Interviewer: The target is diadenosine hexaphosphate hydrolase, with this sequence: MQMPVHIVAAGGFVENTKGEILLVKTRRDGHWVFPGGHVEVGENLIDGVIREVKEESGIDVKVSHLVGISSNTATYEGHSGVKTVPTKVMFDFVCEPVGGKLTISDETSDSRWVSKGEVLDMVSAPALRTRYQAYLAYNGSVHYMDNITKPQFELKLERNI

The starting minibinder is: GPKTKEELRKYYYKEAREEIDKEAEEDGDNLGYENFMDEVYVLAQGFKSYYEEFGSLDFEVFLKYDKKQ

All structures and binding outcomes here are computed rather than measured, so they may be mistaken.

What does Asn30Leu/Asp38Ala do to the binder?

Designer: That candidate is far inferior to the start by the score, and has no reliable predicted pose. Binder Asn30, in a loop, has no steady partner. Asp38, on the binder's second helix, lies against target Ile7, hydrogen-bonds to His38 and forms a salt bridge with Lys88. Alanine can make neither polar link, which is the likelier cause, though the changes come together.

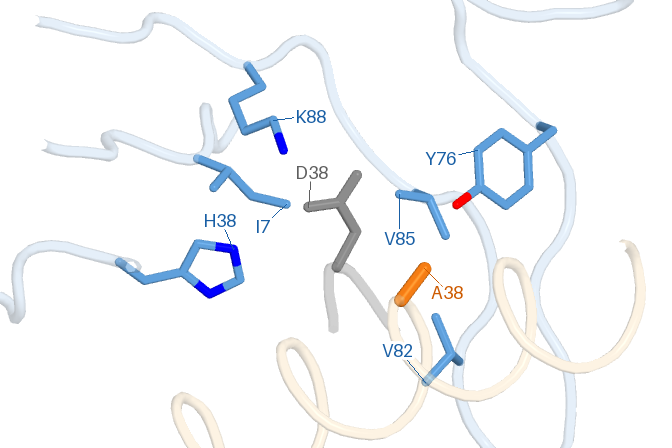
Asp38Ala near target Ile7, His38 and Lys88, with the old side chain gray, the new one orange and target residues blue. These views use one predicted model apiece and draw its polar contacts as dashes; some don't hold up in repeat predictions, and the text doesn't count them.

Interviewer: How about Asn30Asp/Asn35Gln?

Designer: Far inferior by the score, with no dependable pose. On helix 2, binder Asn35 rests on target Tyr76 and hydrogen-bonds to it. Glutamine's extra carbon may misplace the amide, but the new charge at binder position 30 could also matter.

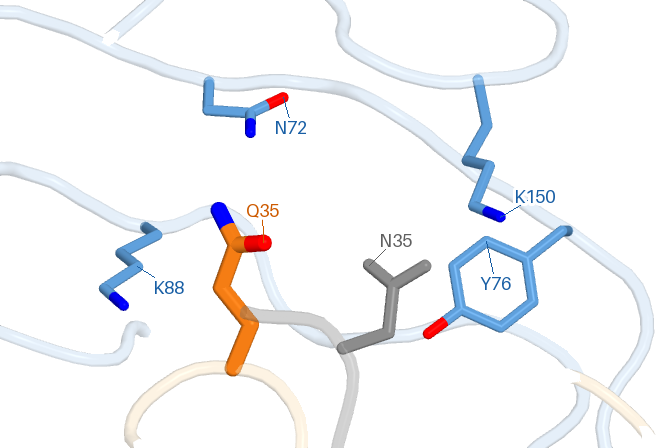
Asn35Gln with target Tyr76, Lys88 and Lys150.

Interviewer: And Glu39Phe/Leu63Asn?

Designer: By the score it is greatly inferior, and its placement is uncertain. Binder Glu39, on helix 2, fits against target Tyr76, Gly78, His79 and Val85, and hydrogen-bonds to the His79 backbone. A phenylalanine ring cannot make that bond. Binder Leu63 only grazes target Ser80, though replacing it might unsettle helix 3.

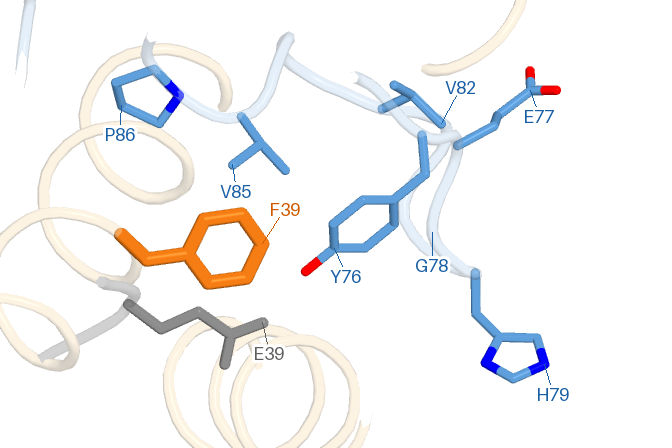
Glu39Phe among target Tyr76, Gly78, His79 and Val85.

Interviewer: What happens with Gln45Ser?

Designer: It is far inferior by the score, with no clear binding mode. Binder Gln45, on helix 2, merely brushes target Val41, so its starting contacts don't explain so large a drop.

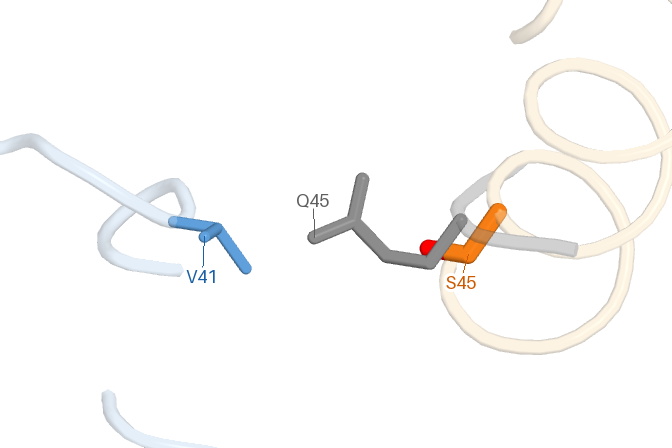
Gln45Ser beside target Val41.

Interviewer: On helix 1, what about Tyr13Asn?

Designer: The score rates it far inferior, and the complex is poorly defined. Binder Tyr13 makes only glancing contact with target Glu40, so again the contacts offer little explanation.

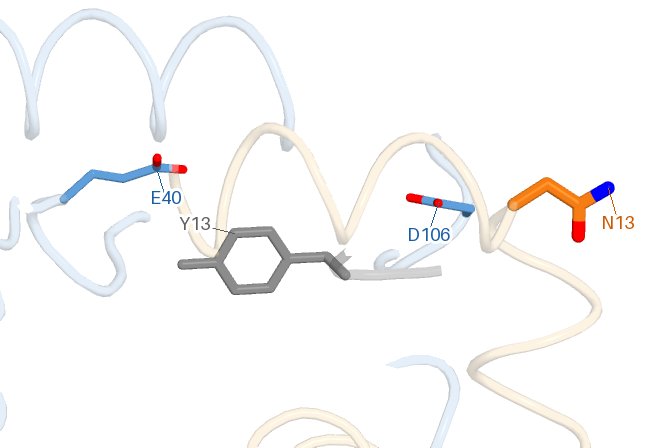
Tyr13Asn near target Glu40 and Asp106.

Interviewer: How does Tyr33His/Tyr41Leu fare?

Designer: It is inferior by a wide margin in the score, without a trustworthy pose. Both positions are on helix 2. Binder Tyr33 leans on target Thr26 and has a backbone hydrogen bond with target Asp29. Binder Tyr41 covers target Ile7 and His38 and bonds to the Val39 backbone. Smaller side chains may leave gaps, but neither change is isolated.

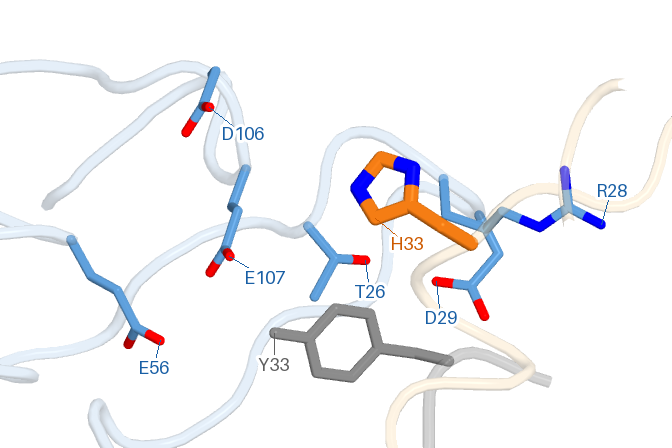
Tyr33His with target Thr26, Arg28 and Asp29.

Interviewer: And Asn35Phe?

Designer: Far inferior by the score, with no settled pose. Phenylalanine could in principle stack on target Tyr76, but it lacks asparagine's hydrogen-bonding amide. Together with the glutamine candidate, this suggests that the spot suits a short polar side chain.

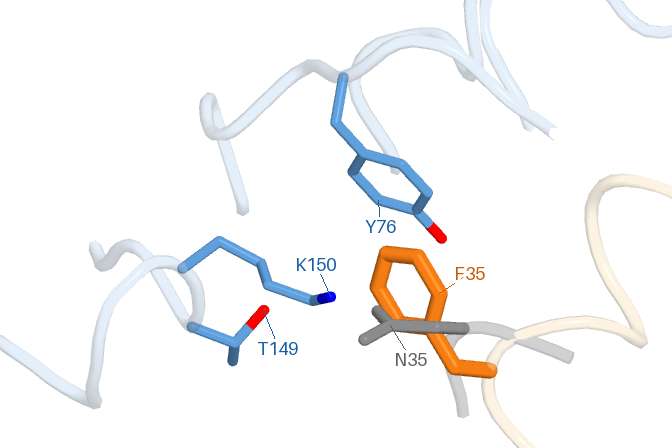
Asn35Phe near target Tyr76, Thr149 and Lys150.

Interviewer: What comes of Glu19Asn/Leu43Asn?

Designer: A far inferior candidate by the score, which cannot be placed with confidence. Binder Glu19, on helix 1, hydrogen-bonds to target Ser80, while binder Leu43, on helix 2, presses against target Gly81 and Val82. Asparagine may be too short for the first role and too polar for the second.

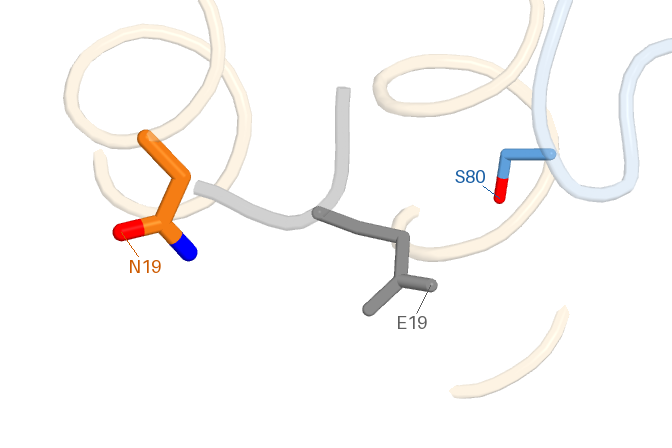
Glu19Asn beside target Ser80.

Interviewer: What does Arg17Asn do?

Designer: It leaves the design much inferior by the score, with its pose in doubt. Binder Arg17 reaches from helix 1 to lie against target Glu107. A short, neutral asparagine probably loses both the reach and the attraction to that acid.

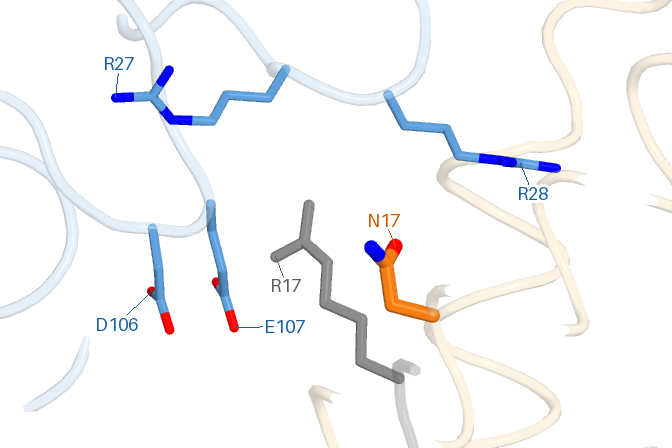
Arg17Asn near target Asp106 and Glu107.

Interviewer: And Glu34Trp/Asp38Gln?

Designer: The score places it far inferior, and no convincing pose emerges. Both of these helix 2 acids form salt bridges with target Lys88. Neutralizing them plausibly leaves that lysine without a partner, and tryptophan's bulk may add trouble.

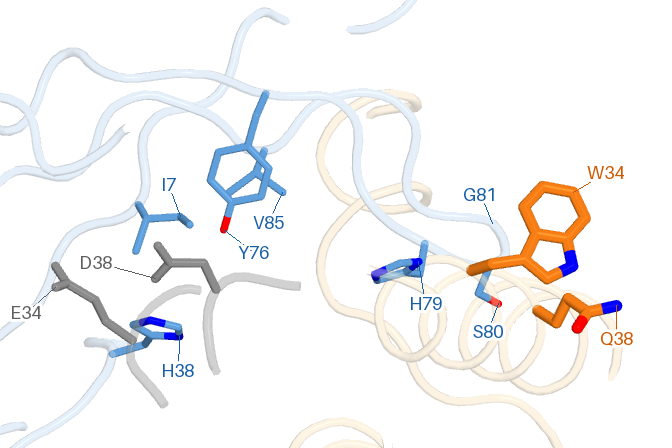
Glu34Trp/Asp38Gln with target Ile7, His38 and Tyr76.

Interviewer: How about Asp27Glu/Asp29Glu?

Designer: It is about level by the score, so the start remains the running best. Binder position 27, on helix 1, skims target His79 either way. In the binder's loop, Glu29 keeps the hydrogen bond to His79 but exchanges packing there for a salt bridge with target Lys150. Contacts also appear elsewhere, including binder Glu34 with target Arg131, without a net benefit.

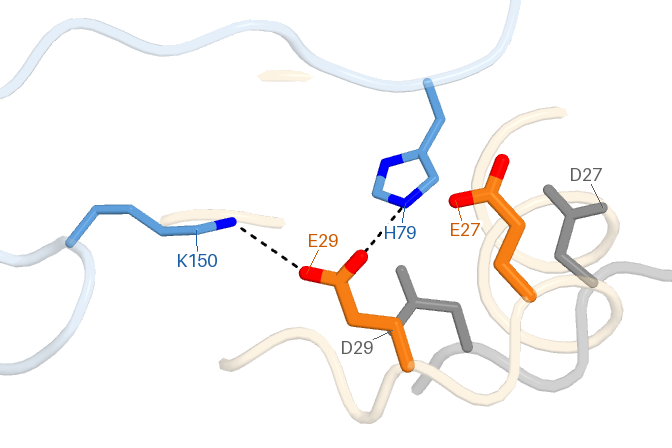
Asp27Glu/Asp29Glu near target His79 and Lys150.

Interviewer: On helix 3, what about Asp66Tyr?

Designer: This is far superior by the score and becomes the running best. Binder Asp66 hardly reaches target Gly81 and Lys83, whereas tyrosine settles onto Gly81 and Val82. A broad ring likely suits an exposed glycine and a nonpolar valine better than a small acid does. Binder Lys67 also gains contact with target Ser80, and binder Glu34 pairs with target Arg131.

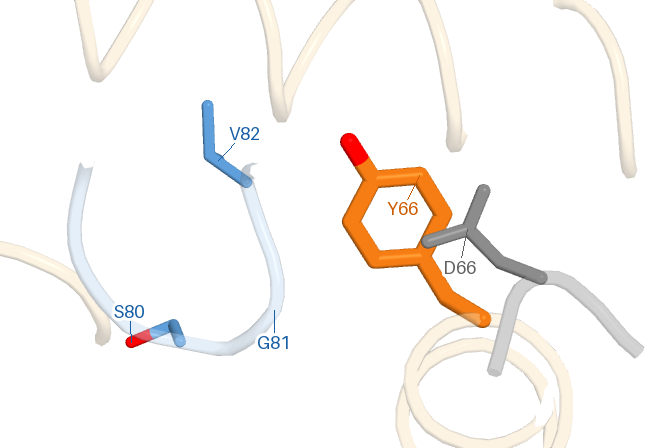
Asp66Tyr beside target Ser80, Gly81 and Val82.

Interviewer: With Tyr66 carried forward, what does Glu19Ile/Val42Lys give?

Designer: A result far inferior to the running best by the score, with no reliable pose. Isoleucine cannot keep binder Glu19's hydrogen bond to target Ser80. Binder Val42, on helix 2, sits against target Val82, where lysine would bring charge into a nonpolar contact. Either could be responsible.

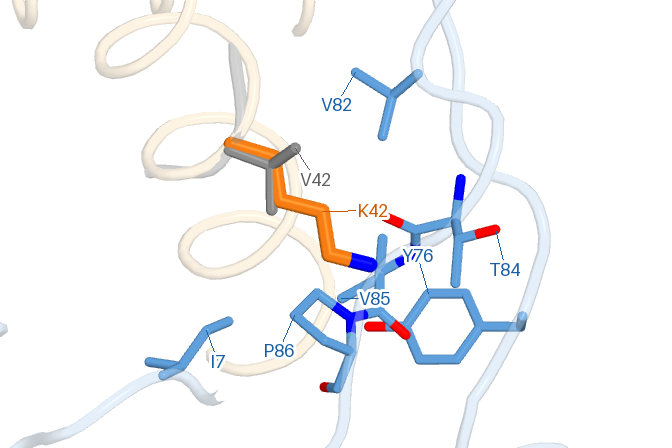
Val42Lys among target Ile7, Val82 and Pro86.

Interviewer: And Tyr13Lys/Asp21Gln?

Designer: By the score it is superior, and both helix 1 changes are kept. Binder Tyr13 at this stage hydrogen-bonds to target Glu40; lysine instead forms salt bridges with target Glu52 and Glu107. Binder position 21 trades a salt bridge with target Arg28 for a hydrogen bond and packing. A long, positive side chain may suit that acidic patch in a way asparagine at 13 does not, but the credit belongs to the pair.

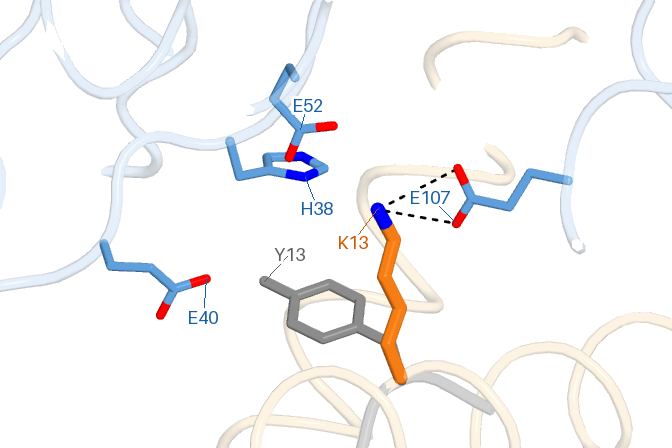
Tyr13Lys with target Glu40, Glu52 and Glu107.

Interviewer: How does Ile20Asp/Glu34Asp compare?

Designer: It is far inferior by the score, and its docking is uncertain. Binder Ile20, on helix 1, gives target His79 a nonpolar surface that aspartate lacks. At binder position 34 the charge survives, but the shorter acid may not reach target Arg131. The two effects cannot be separated here.

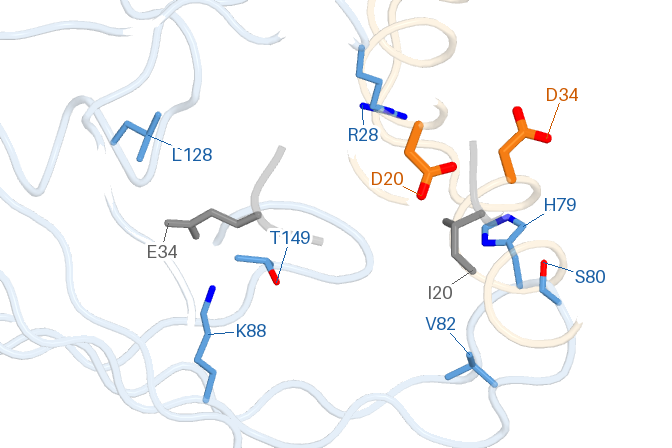
Ile20Asp/Glu34Asp near target His79, Lys88 and Leu128.

Interviewer: What about Tyr41Lys?

Designer: The score is essentially unchanged, and tyrosine stays. Lysine retains contact with target His38, loses Ile7 and gains a salt bridge with Glu40, while binder Arg17 picks up one with target Asp106. Charge pairing seems to offset the lost packing, so a ring is not essential here.

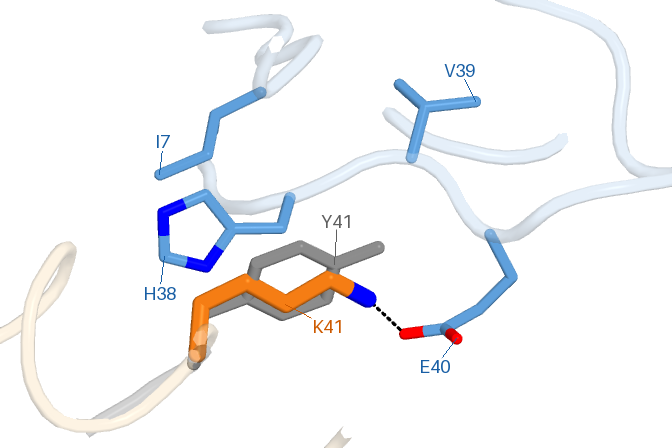
Tyr41Lys beside target Ile7, His38 and Glu40.

Interviewer: And Glu23Ile/Ala24Leu?

Designer: That pair is greatly inferior by the score, with no well-defined complex. On helix 1, binder Glu23 lies against target Ser80, and binder Ala24 against target His79. Branched nonpolar side chains may fit poorly beside this loop, though the contacts don't show which change matters.

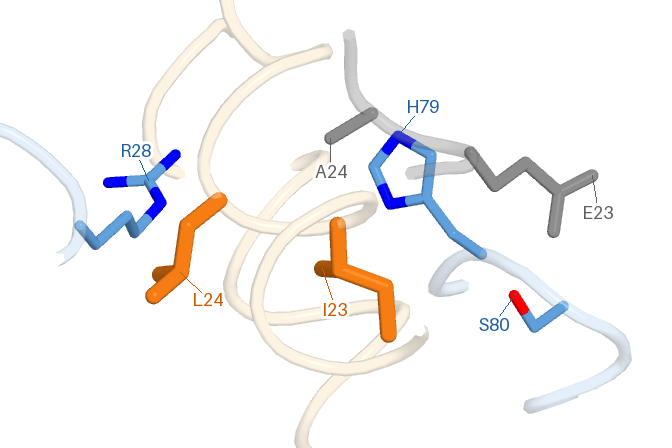
Glu23Ile/Ala24Leu with target Arg28, His79 and Ser80.

Interviewer: What happens with Asp27Leu/Gly32Glu?

Designer: It comes out superior by the score and is the new running best. Binder Leu27 only brushes target His79, as aspartate does. In the binder's loop, Glu32 keeps a faint contact with target Arg28 and adds others with Ala125 and Pro126, while binder Ala24 eases off target His79. These contacts don't explain the gain. Leucine's preference for helices might contribute.

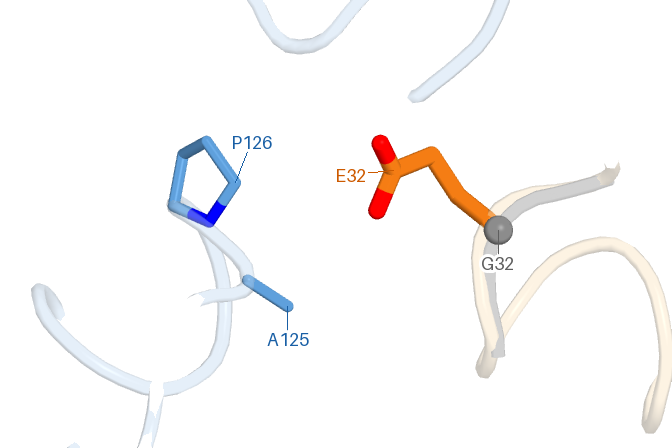
Gly32Glu near target Ala125 and Pro126.

Interviewer: How about Glu6Leu/Ala24Met?

Designer: It is roughly tied by the score, so neither helix 1 change is kept. Leucine removes a like-charge approach to target Glu55, and methionine rests on target His79, suggesting that binder position 24 can accept a larger, flexible side chain. However, binder Lys10 loses contact with target Glu55, and binder Asn35 loses its hydrogen bond to target Tyr76 and its packing against Thr149. Gains and losses may cancel.

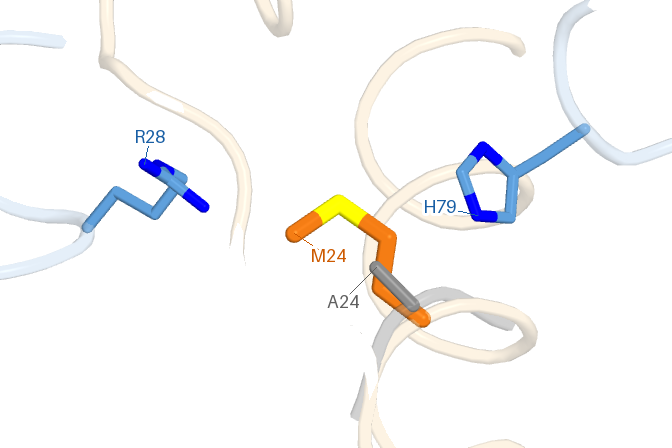
Ala24Met beside target Arg28 and His79.

Interviewer: Which design ranks highest overall?

Designer: The one carrying Tyr13Lys/Asp21Gln/Asp27Leu/Gly32Glu/Asp66Tyr. It is far superior to the start by the score, and its interface is predicted with confidence. Its sequence is: GPKTKEELRKYYKKEAREEIQKEAEELGDNLEYENFMDEVYVLAQGFKSYYEEFGSLDFEVFLKYYKKQ

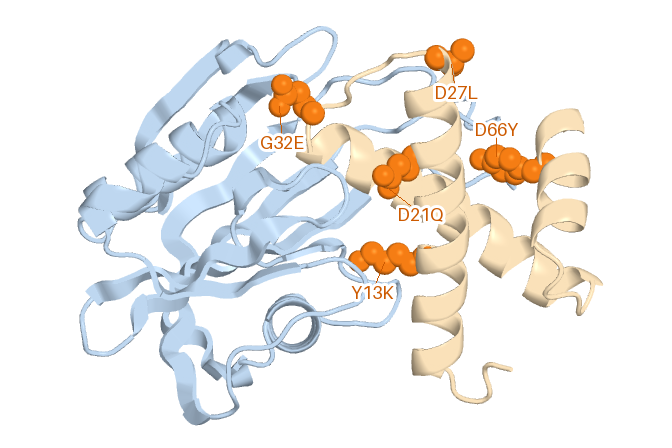
The whole final complex, with the target pale blue, the binder pale orange and side chains that differ from the start as orange spheres.

Interviewer: So what does this target want from a binder?

Designer: The predictions favor enclosing the target loop from His79 to Val82. The binder offers it nonpolar surfaces at Ile20, Val42 and Leu43, hydrogen bonds from Glu19, Asp29 and Glu39, and an aromatic ring at Tyr66, the one gain traceable to a single change.

Along the binder's second helix, they favor acids at 34 and 38 facing target Lys88 and Arg131, a compact asparagine at binder position 35 beside target Tyr76, and glutamine over serine at binder position 45. Position 41 accepts tyrosine or lysine. On the first helix, long positive side chains at 13 and 17 suit the patch around target Glu52 and Glu107. Binder Gln21, Leu27 and Glu32 belong to favorable pairs, with their individual roles unresolved.

The predictions disfavor neutralizing the second helix's interface acids, shortening positions 13 or 17 to asparagine, enlarging position 35, and putting polar or charged groups into the nonpolar contacts around the target loop. Several of those cautions rest on paired changes, so they are less certain for any one residue.